The DUF4166 domain-containing protein from Rubripirellula posed the problem of covering greasy and charged surfaces with one small binder. Its loops presented tryptophans, phenylalanines and leucines, while the strands alongside mixed aromatic rings with arginine and lysine. A partner had to shield the rings from water without burying those charges unpaired.

Target sequence: MSKNPFSPSLLIADEKGVCGDVRLVRSSFLFRVIDLGLPLPCRLTYSGWWFLQRVWIDDRKVWSTVSWLALARRIEFPLPADLDERRRTIRIEIDFRPGLMIRRFRVWVGEELALDQIS

Starting binder, a helical miniprotein of 91 residues: MSLSKKIIKLLEEVVEETFKEFGEDKEDVRESIRFVKEVIKKASKSQKKKIESLAKKLKRAFKDKDPEAAEKLAIKLFKVFVKVIEEKKAQ

A model of the two together, with the target as the first chain:
């Protein structure tokens, strides 16, 4: 299969998160990939493309919504139990600039701020 | 074929191309196509022509495997979508 121009391997940002085990892997238009190291390693992917916001943990779509007039700025879901037996809540807070540019992308694991990316 | 039909066909191809990396979920693709159809229903003729131009360029950027061009064009295309949606005035 040919590479998609939006594939993670073609649009890479490699920044450490607030916690040492968190790493921003990809940051592009309406798209973020974050490696979470605790409690078990997993990969969080966010896409807002086509006004269809979705979040995956690894390959599981754990949250989605259809935005009629506005993108959600706050997203919450519990971690899958096989990754976190405490099922801590992931909270994503997104600050948008005009034109759907993400100005700030924050990820919380429980009450702990894991990532605070200003772009 | 009408301008709207031509643009919708082009946008369907662009949507499908963008979902290849995300793991293609037919329902997600269908929902995305539904939104672009709603945008085209509301767009003025001048907005439709701008969307057509940007979508053709974006399709070309996919074919050329040019991710930087694709991102810039996608941003421009989505800005037009936002303008169409925010211009909700009855006409």

Every structure and binding outcome described here was predicted by computation, and none was measured.

In the starting model, binder helices 1, 2 and 4 surrounded target W50. Helix 4 also ran across target F29, W49 and L100, while helix 2 reached target W68 and formed salt bridges with target R54 and K61. This design was the first to serve as the current lead.

## Round 1: E71F, A74Y, F81P

Together, E71F, A74Y and F81P were predicted to impair binding. Binder F71 gained contact with target F6 and W49 but gave up the glutamate's hydrogen bond to the backbone of target F29. Binder Y74 bonded to the backbone of target W50, and position 81 moved from that tryptophan to target F51. Proline may have disturbed helix 4, though its effect could not be separated from the others. The starting design stayed.

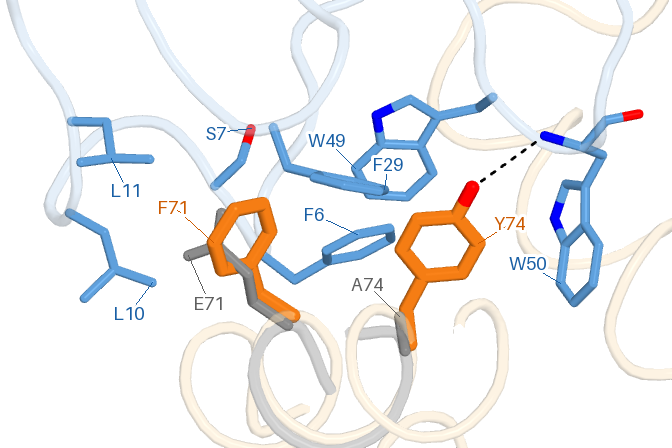
E71F and A74Y near target F6, F29, W49 and W50, with the old binder laid onto the new pose, old side chains gray, new ones orange and target residues blue. Dashes in these pictures mark polar contacts in a single prediction; the text follows the consensus of the predictions, so the two can differ.

## Round 2: F78S

F78S scored far below the current lead and was dropped. Binder F78 had nestled among target F29, L30, W49, W50 and L100, whereas serine made only a hydrogen bond to the backbone of target G99. That bond was probably poor compensation for emptying a hydrophobic pocket.

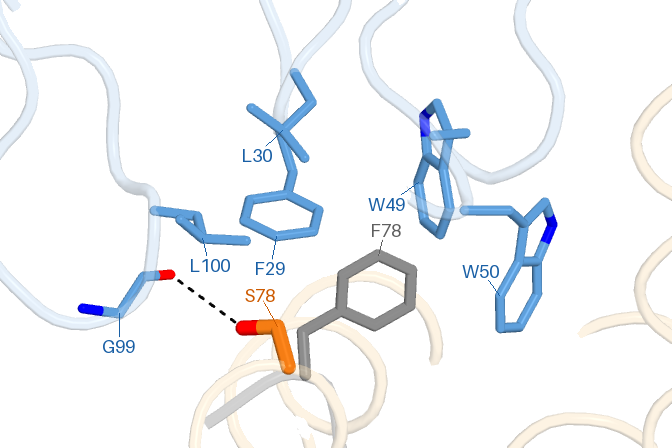
F78S among target F29, L30, W49, W50, G99 and L100.

## Round 3: T18I

With T18I, the design was predicted to bind much more weakly. In helix 1, binder T18 had touched target F6, W49 and W50 and hydrogen-bonded to W50. Isoleucine still met F6 and W50, but lost both the bond and the W49 contact. This suggested that a polar group mattered here despite the aromatic surroundings. Threonine was retained.

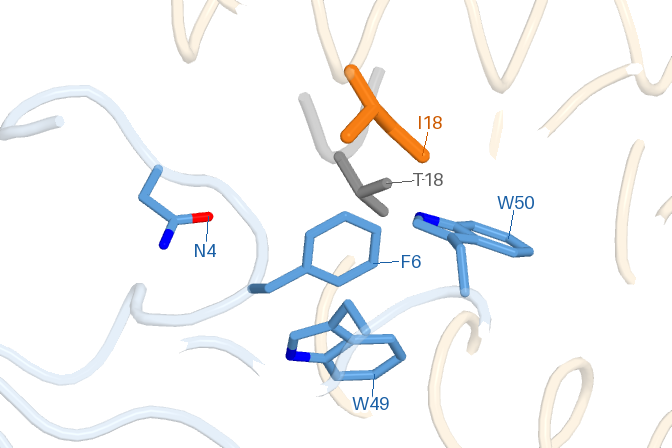
T18I beside target N4, F6, W49 and W50.

## Round 4: F81L

F81L was predicted to stabilize the complex and became the current lead. Where the helix 4 phenylalanine had touched only target W50, leucine also reached target F51. Binder V39 settled against target F51 and W68, and binder S32 bonded to the backbone of target W50, although binder V14 and V36 left that residue. The smaller side chain may have let the helices fit more closely around the loop.

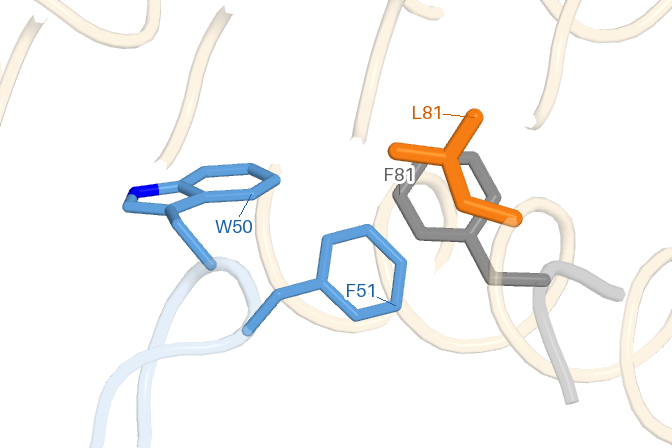
F81L next to target W50 and F51.

## Round 5: T18V, E71S, A74V

The combination of T18V, E71S and A74V scored far below the current lead and was discarded. Beforehand, all three binder positions had touched target F6, with T18 also bonded to target W50 and A74 against target W49. The mutant could not be placed reliably, so its contacts offered no explanation. Valine's lack of a hydroxyl echoed round 3, but any of the mutations could have contributed.

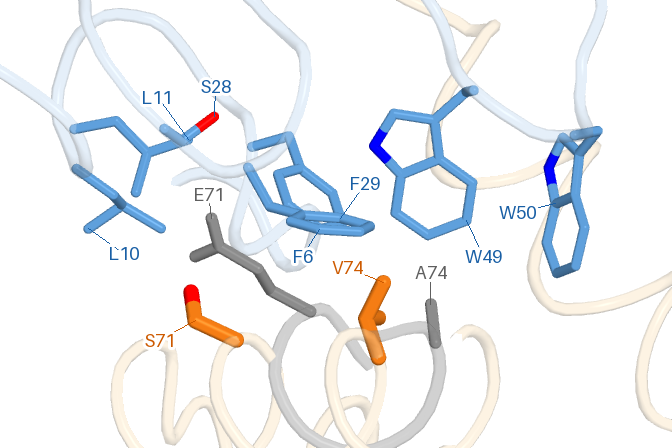
A74V and E71S with target F6, S28, F29, W49 and W50.

## Round 6: V15S, V39L, E68G

Weaker binding was predicted for V15S, V39L and E68G, and none was kept. Binder S15 only grazed target W50, which valine had rested against, and binder L39 held target F51 but let go of W68. Binder position 68 made no lasting contact either way. Reduced hydrophobic cover was a plausible cause, as was glycine loosening helix 4.

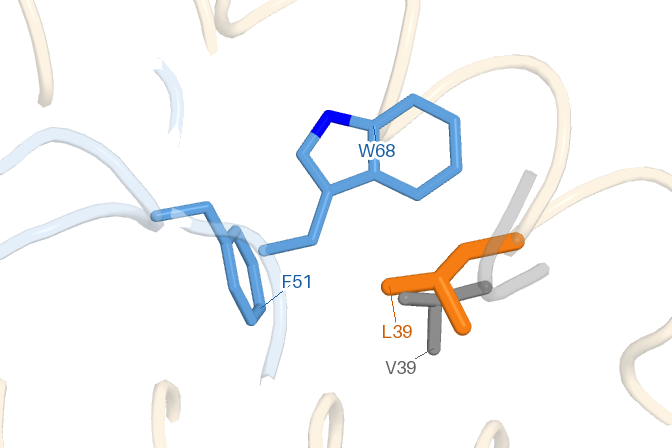
V39L beside target F51 and W68.

## Round 7: V29A, I85V

V29A and I85V were predicted to improve binding, and both were carried forward. Binder position 29, in helix 2, had no consistent target partner before or after. Near the end of helix 4, binder V85 touched target F51 as well as W68, which isoleucine had already reached. The shorter side chain may have fitted these rings better, though an indirect effect of V29A remained possible.

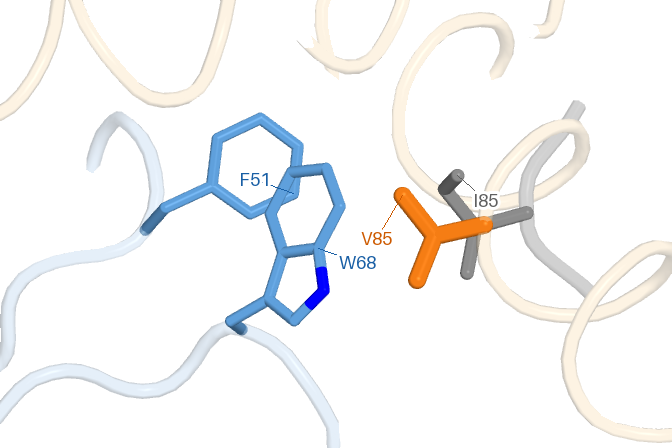
I85V with target F51 and W68.

## Round 8: F78H

F78H was predicted to destabilize the complex severely and was set aside. Histidine kept contact with target F29, W49, W50 and L100 and added a hydrogen bond to the W50 backbone, but lost target L30 and F51. A smaller, polar ring probably filled the pocket less well and cost more to remove from water.

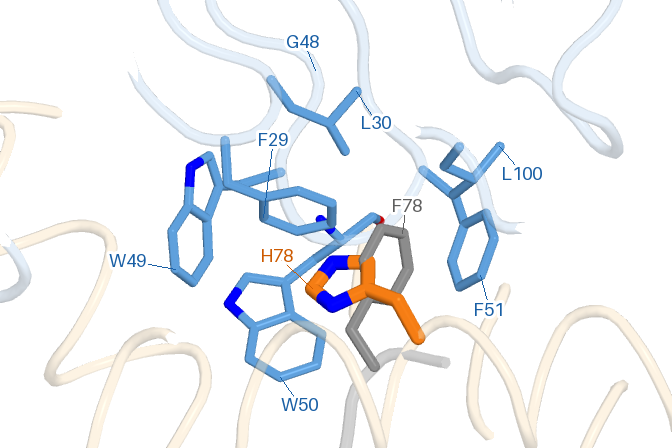
F78H among target F29, L30, W49, W50, F51 and L100.

## Round 9: V85W

The V85W variant scored below the current lead, so valine stayed. Tryptophan touched target L69 in place of F51 and W68, and binder E38 and V39 also lost target W68. The indole was presumably too bulky for the space that valine had occupied.

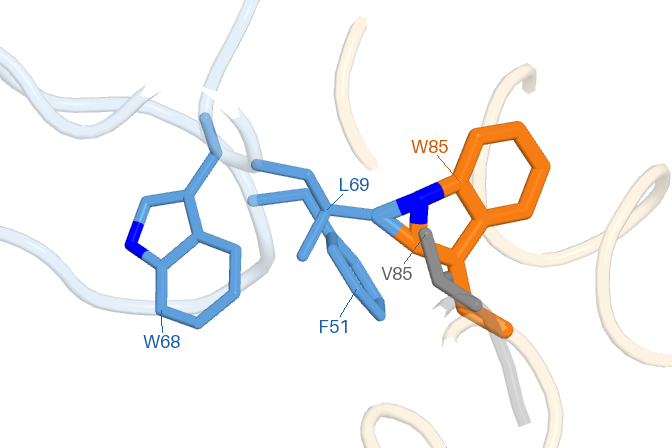
V85W near target F51, W68 and L69.

## Round 10: E24L, L81M, E86K

A design carrying E24L, L81M and E86K was predicted to bind more tightly and took over as the current lead. In the loop after helix 1, binder L24 lay against target W56, where glutamate had found no regular partner. Binder M81 preserved the contacts with target W50 and F51, and binder K86 just brushed target L69.

Nearby, binder D28 gained contact with target W56 and a backbone hydrogen bond to target R54, while binder E31 paired with target K61. A better grip on the strands was an attractive explanation, but no mutation in this set was tested alone.

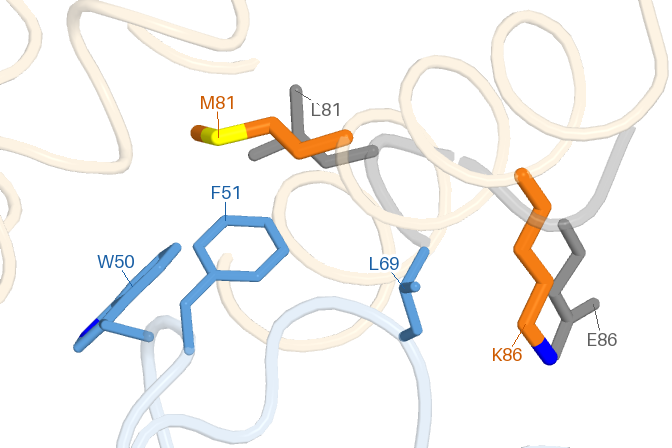
L81M and E86K with target W50, F51 and L69.

## Round 11: F19I, E21Q, E31D

F19I, E21Q and E31D were together predicted to impair binding greatly, leaving the current lead in place. Binder F19 had leaned on target W50 and R54, and binder E21 on target P5 and F6, but neither replacement held a contact. Binder D31 stayed against target L52 while the salt bridge switched from target K61 to R54. The losses along helix 1 may have mattered most.

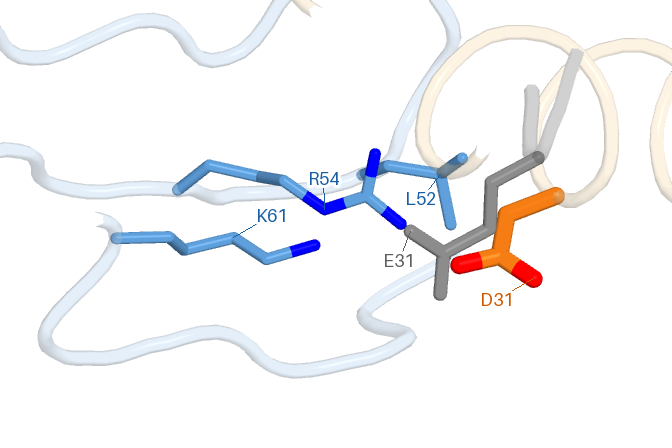
E31D beside target L52, R54 and K61.

## Round 12: K20R

K20R scored about level with the current lead and was not adopted. Neither side chain engaged the target consistently from this helix 1 position, and the swap preserved the positive charge, which probably explained the similar result.

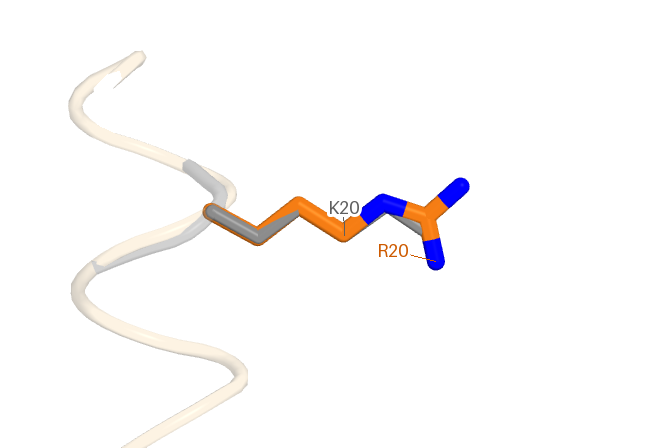
K20R on the binder, with no target residue close enough to be drawn.

## Round 13: F78H

Tried again on the newer lead, F78H was predicted to bind more weakly. Histidine again bonded to the backbone of target W50, but this time lost target L100 along with L30 and F51. The penalty was milder than in round 8, yet it suggested the same preference for a nonpolar ring, and phenylalanine remained.

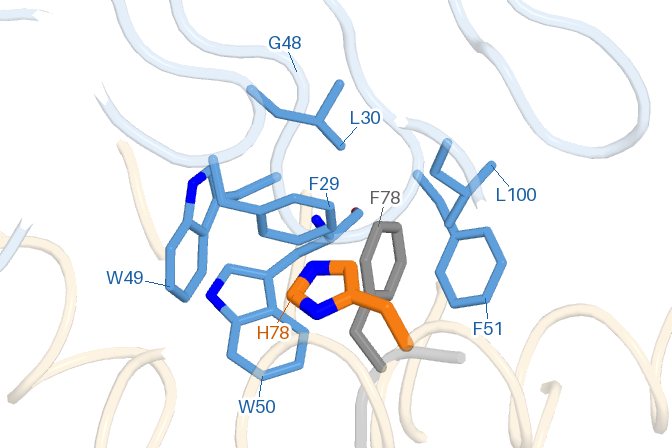
F78H with target F29, L30, W49, W50, F51 and L100.

## Round 14: T18Q

T18Q scored above the current lead and replaced it. Like threonine, glutamine touched and hydrogen-bonded to target W50, but it lay against target W49 instead of F6. Binder E21 and F22 also left F6 for target R26, with E21 forming a salt bridge and a backbone hydrogen bond. The longer side chain may have allowed this rearrangement while preserving the polar interaction that isoleucine and valine could not supply.

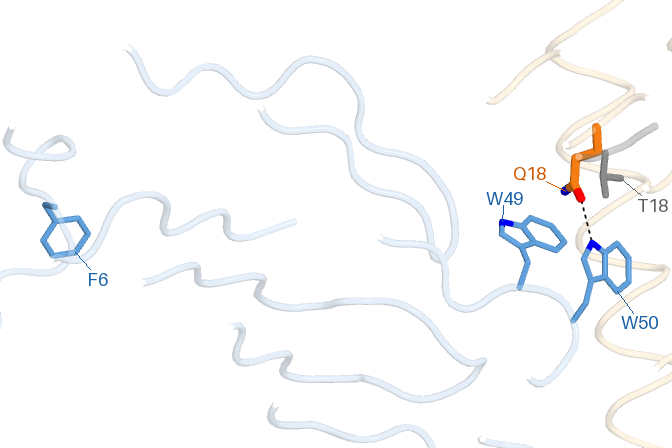
T18Q near target F6, W49 and W50.

## Round 15: F19D, E71D

Pairing F19D with E71D was predicted to destabilize the complex, and neither was retained. Binder E71 had only skimmed target S28 and F29, whereas aspartate sat against both and bonded to the F29 backbone. Binder D19, however, lost the phenylalanine's contacts with target W50 and R54. That loss probably outweighed the gain, consistent with round 11, although F19 was never mutated alone.

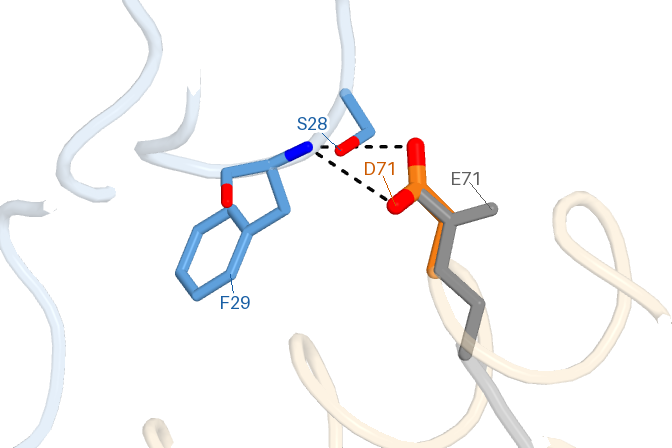
E71D beside target S28 and F29.

## Round 16: D28E, I75V, F78Q

Far weaker binding was predicted for D28E, I75V and F78Q, so the current lead stood. Binder E28 traded the aspartate's contacts with target R54 and W56 for a salt bridge to target K61, and binder V75 and Q78 each kept only target F29. The binder also moved on the target, with E21 and F22 losing target R26. Removing the phenylalanine fitted the earlier losses at position 78, but the other mutations may have added to the damage.

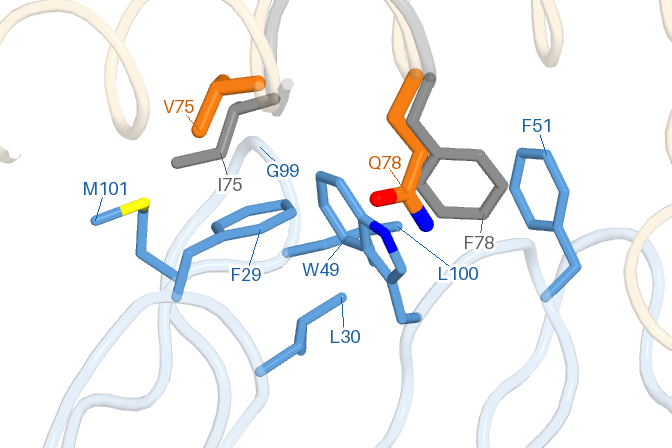
F78Q and I75V near target F29, L30, W49, F51 and L100, with the old binder laid onto the new pose.

## The resulting design and the target's preferences

The best design came from round 14 and scored far above the start. It carried T18Q, E24L, V29A, F81M (by way of leucine), I85V and E86K.

Final sequence: MSLSKKIIKLLEEVVEEQFKEFGLDKEDARESIRFVKEVIKKASKSQKKKIESLAKKLKRAFKDKDPEAAEKLAIKLFKVMVKVVKEKKAQ

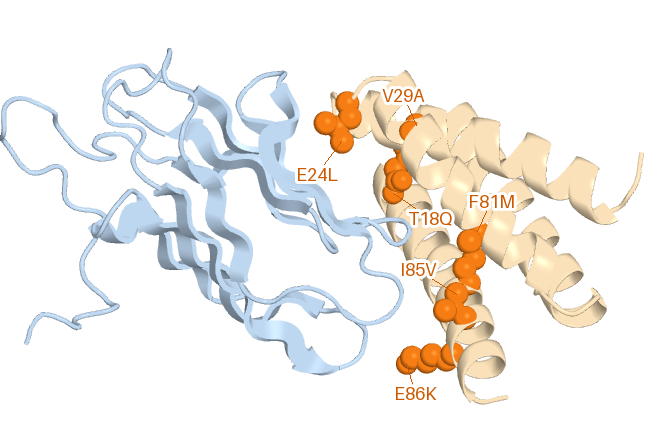
The whole final complex, with the target pale blue, the binder pale orange and side chains that differ from the start as orange spheres.

The final interface was modelled with confidence and centered on the target's W49, W50 and F51 loop. The predictions most clearly favored phenylalanine at binder position 78, between that loop and target F29, L30 and L100. At binder position 18 they favored a hydrogen-bonding partner for target W50, with glutamine ahead of threonine. Modest hydrophobic side chains suited the neighborhood of target F51, namely leucine or methionine at binder position 81 and valine at 85.

Evidence at the edges came mostly from combined mutations and was less certain. It favored an aromatic binder residue at 19 against target W50 and R54, leucine at 24 against target W56, and acidic residues at 21, 28 and 31 facing target R26, R54 and K61.

The predictions disfavored small or polar residues at binder position 78, even when they added a hydrogen bond, as well as branched nonpolar residues at 18 and tryptophan at 85. More tentatively, they also argued against proline or glycine within helix 4.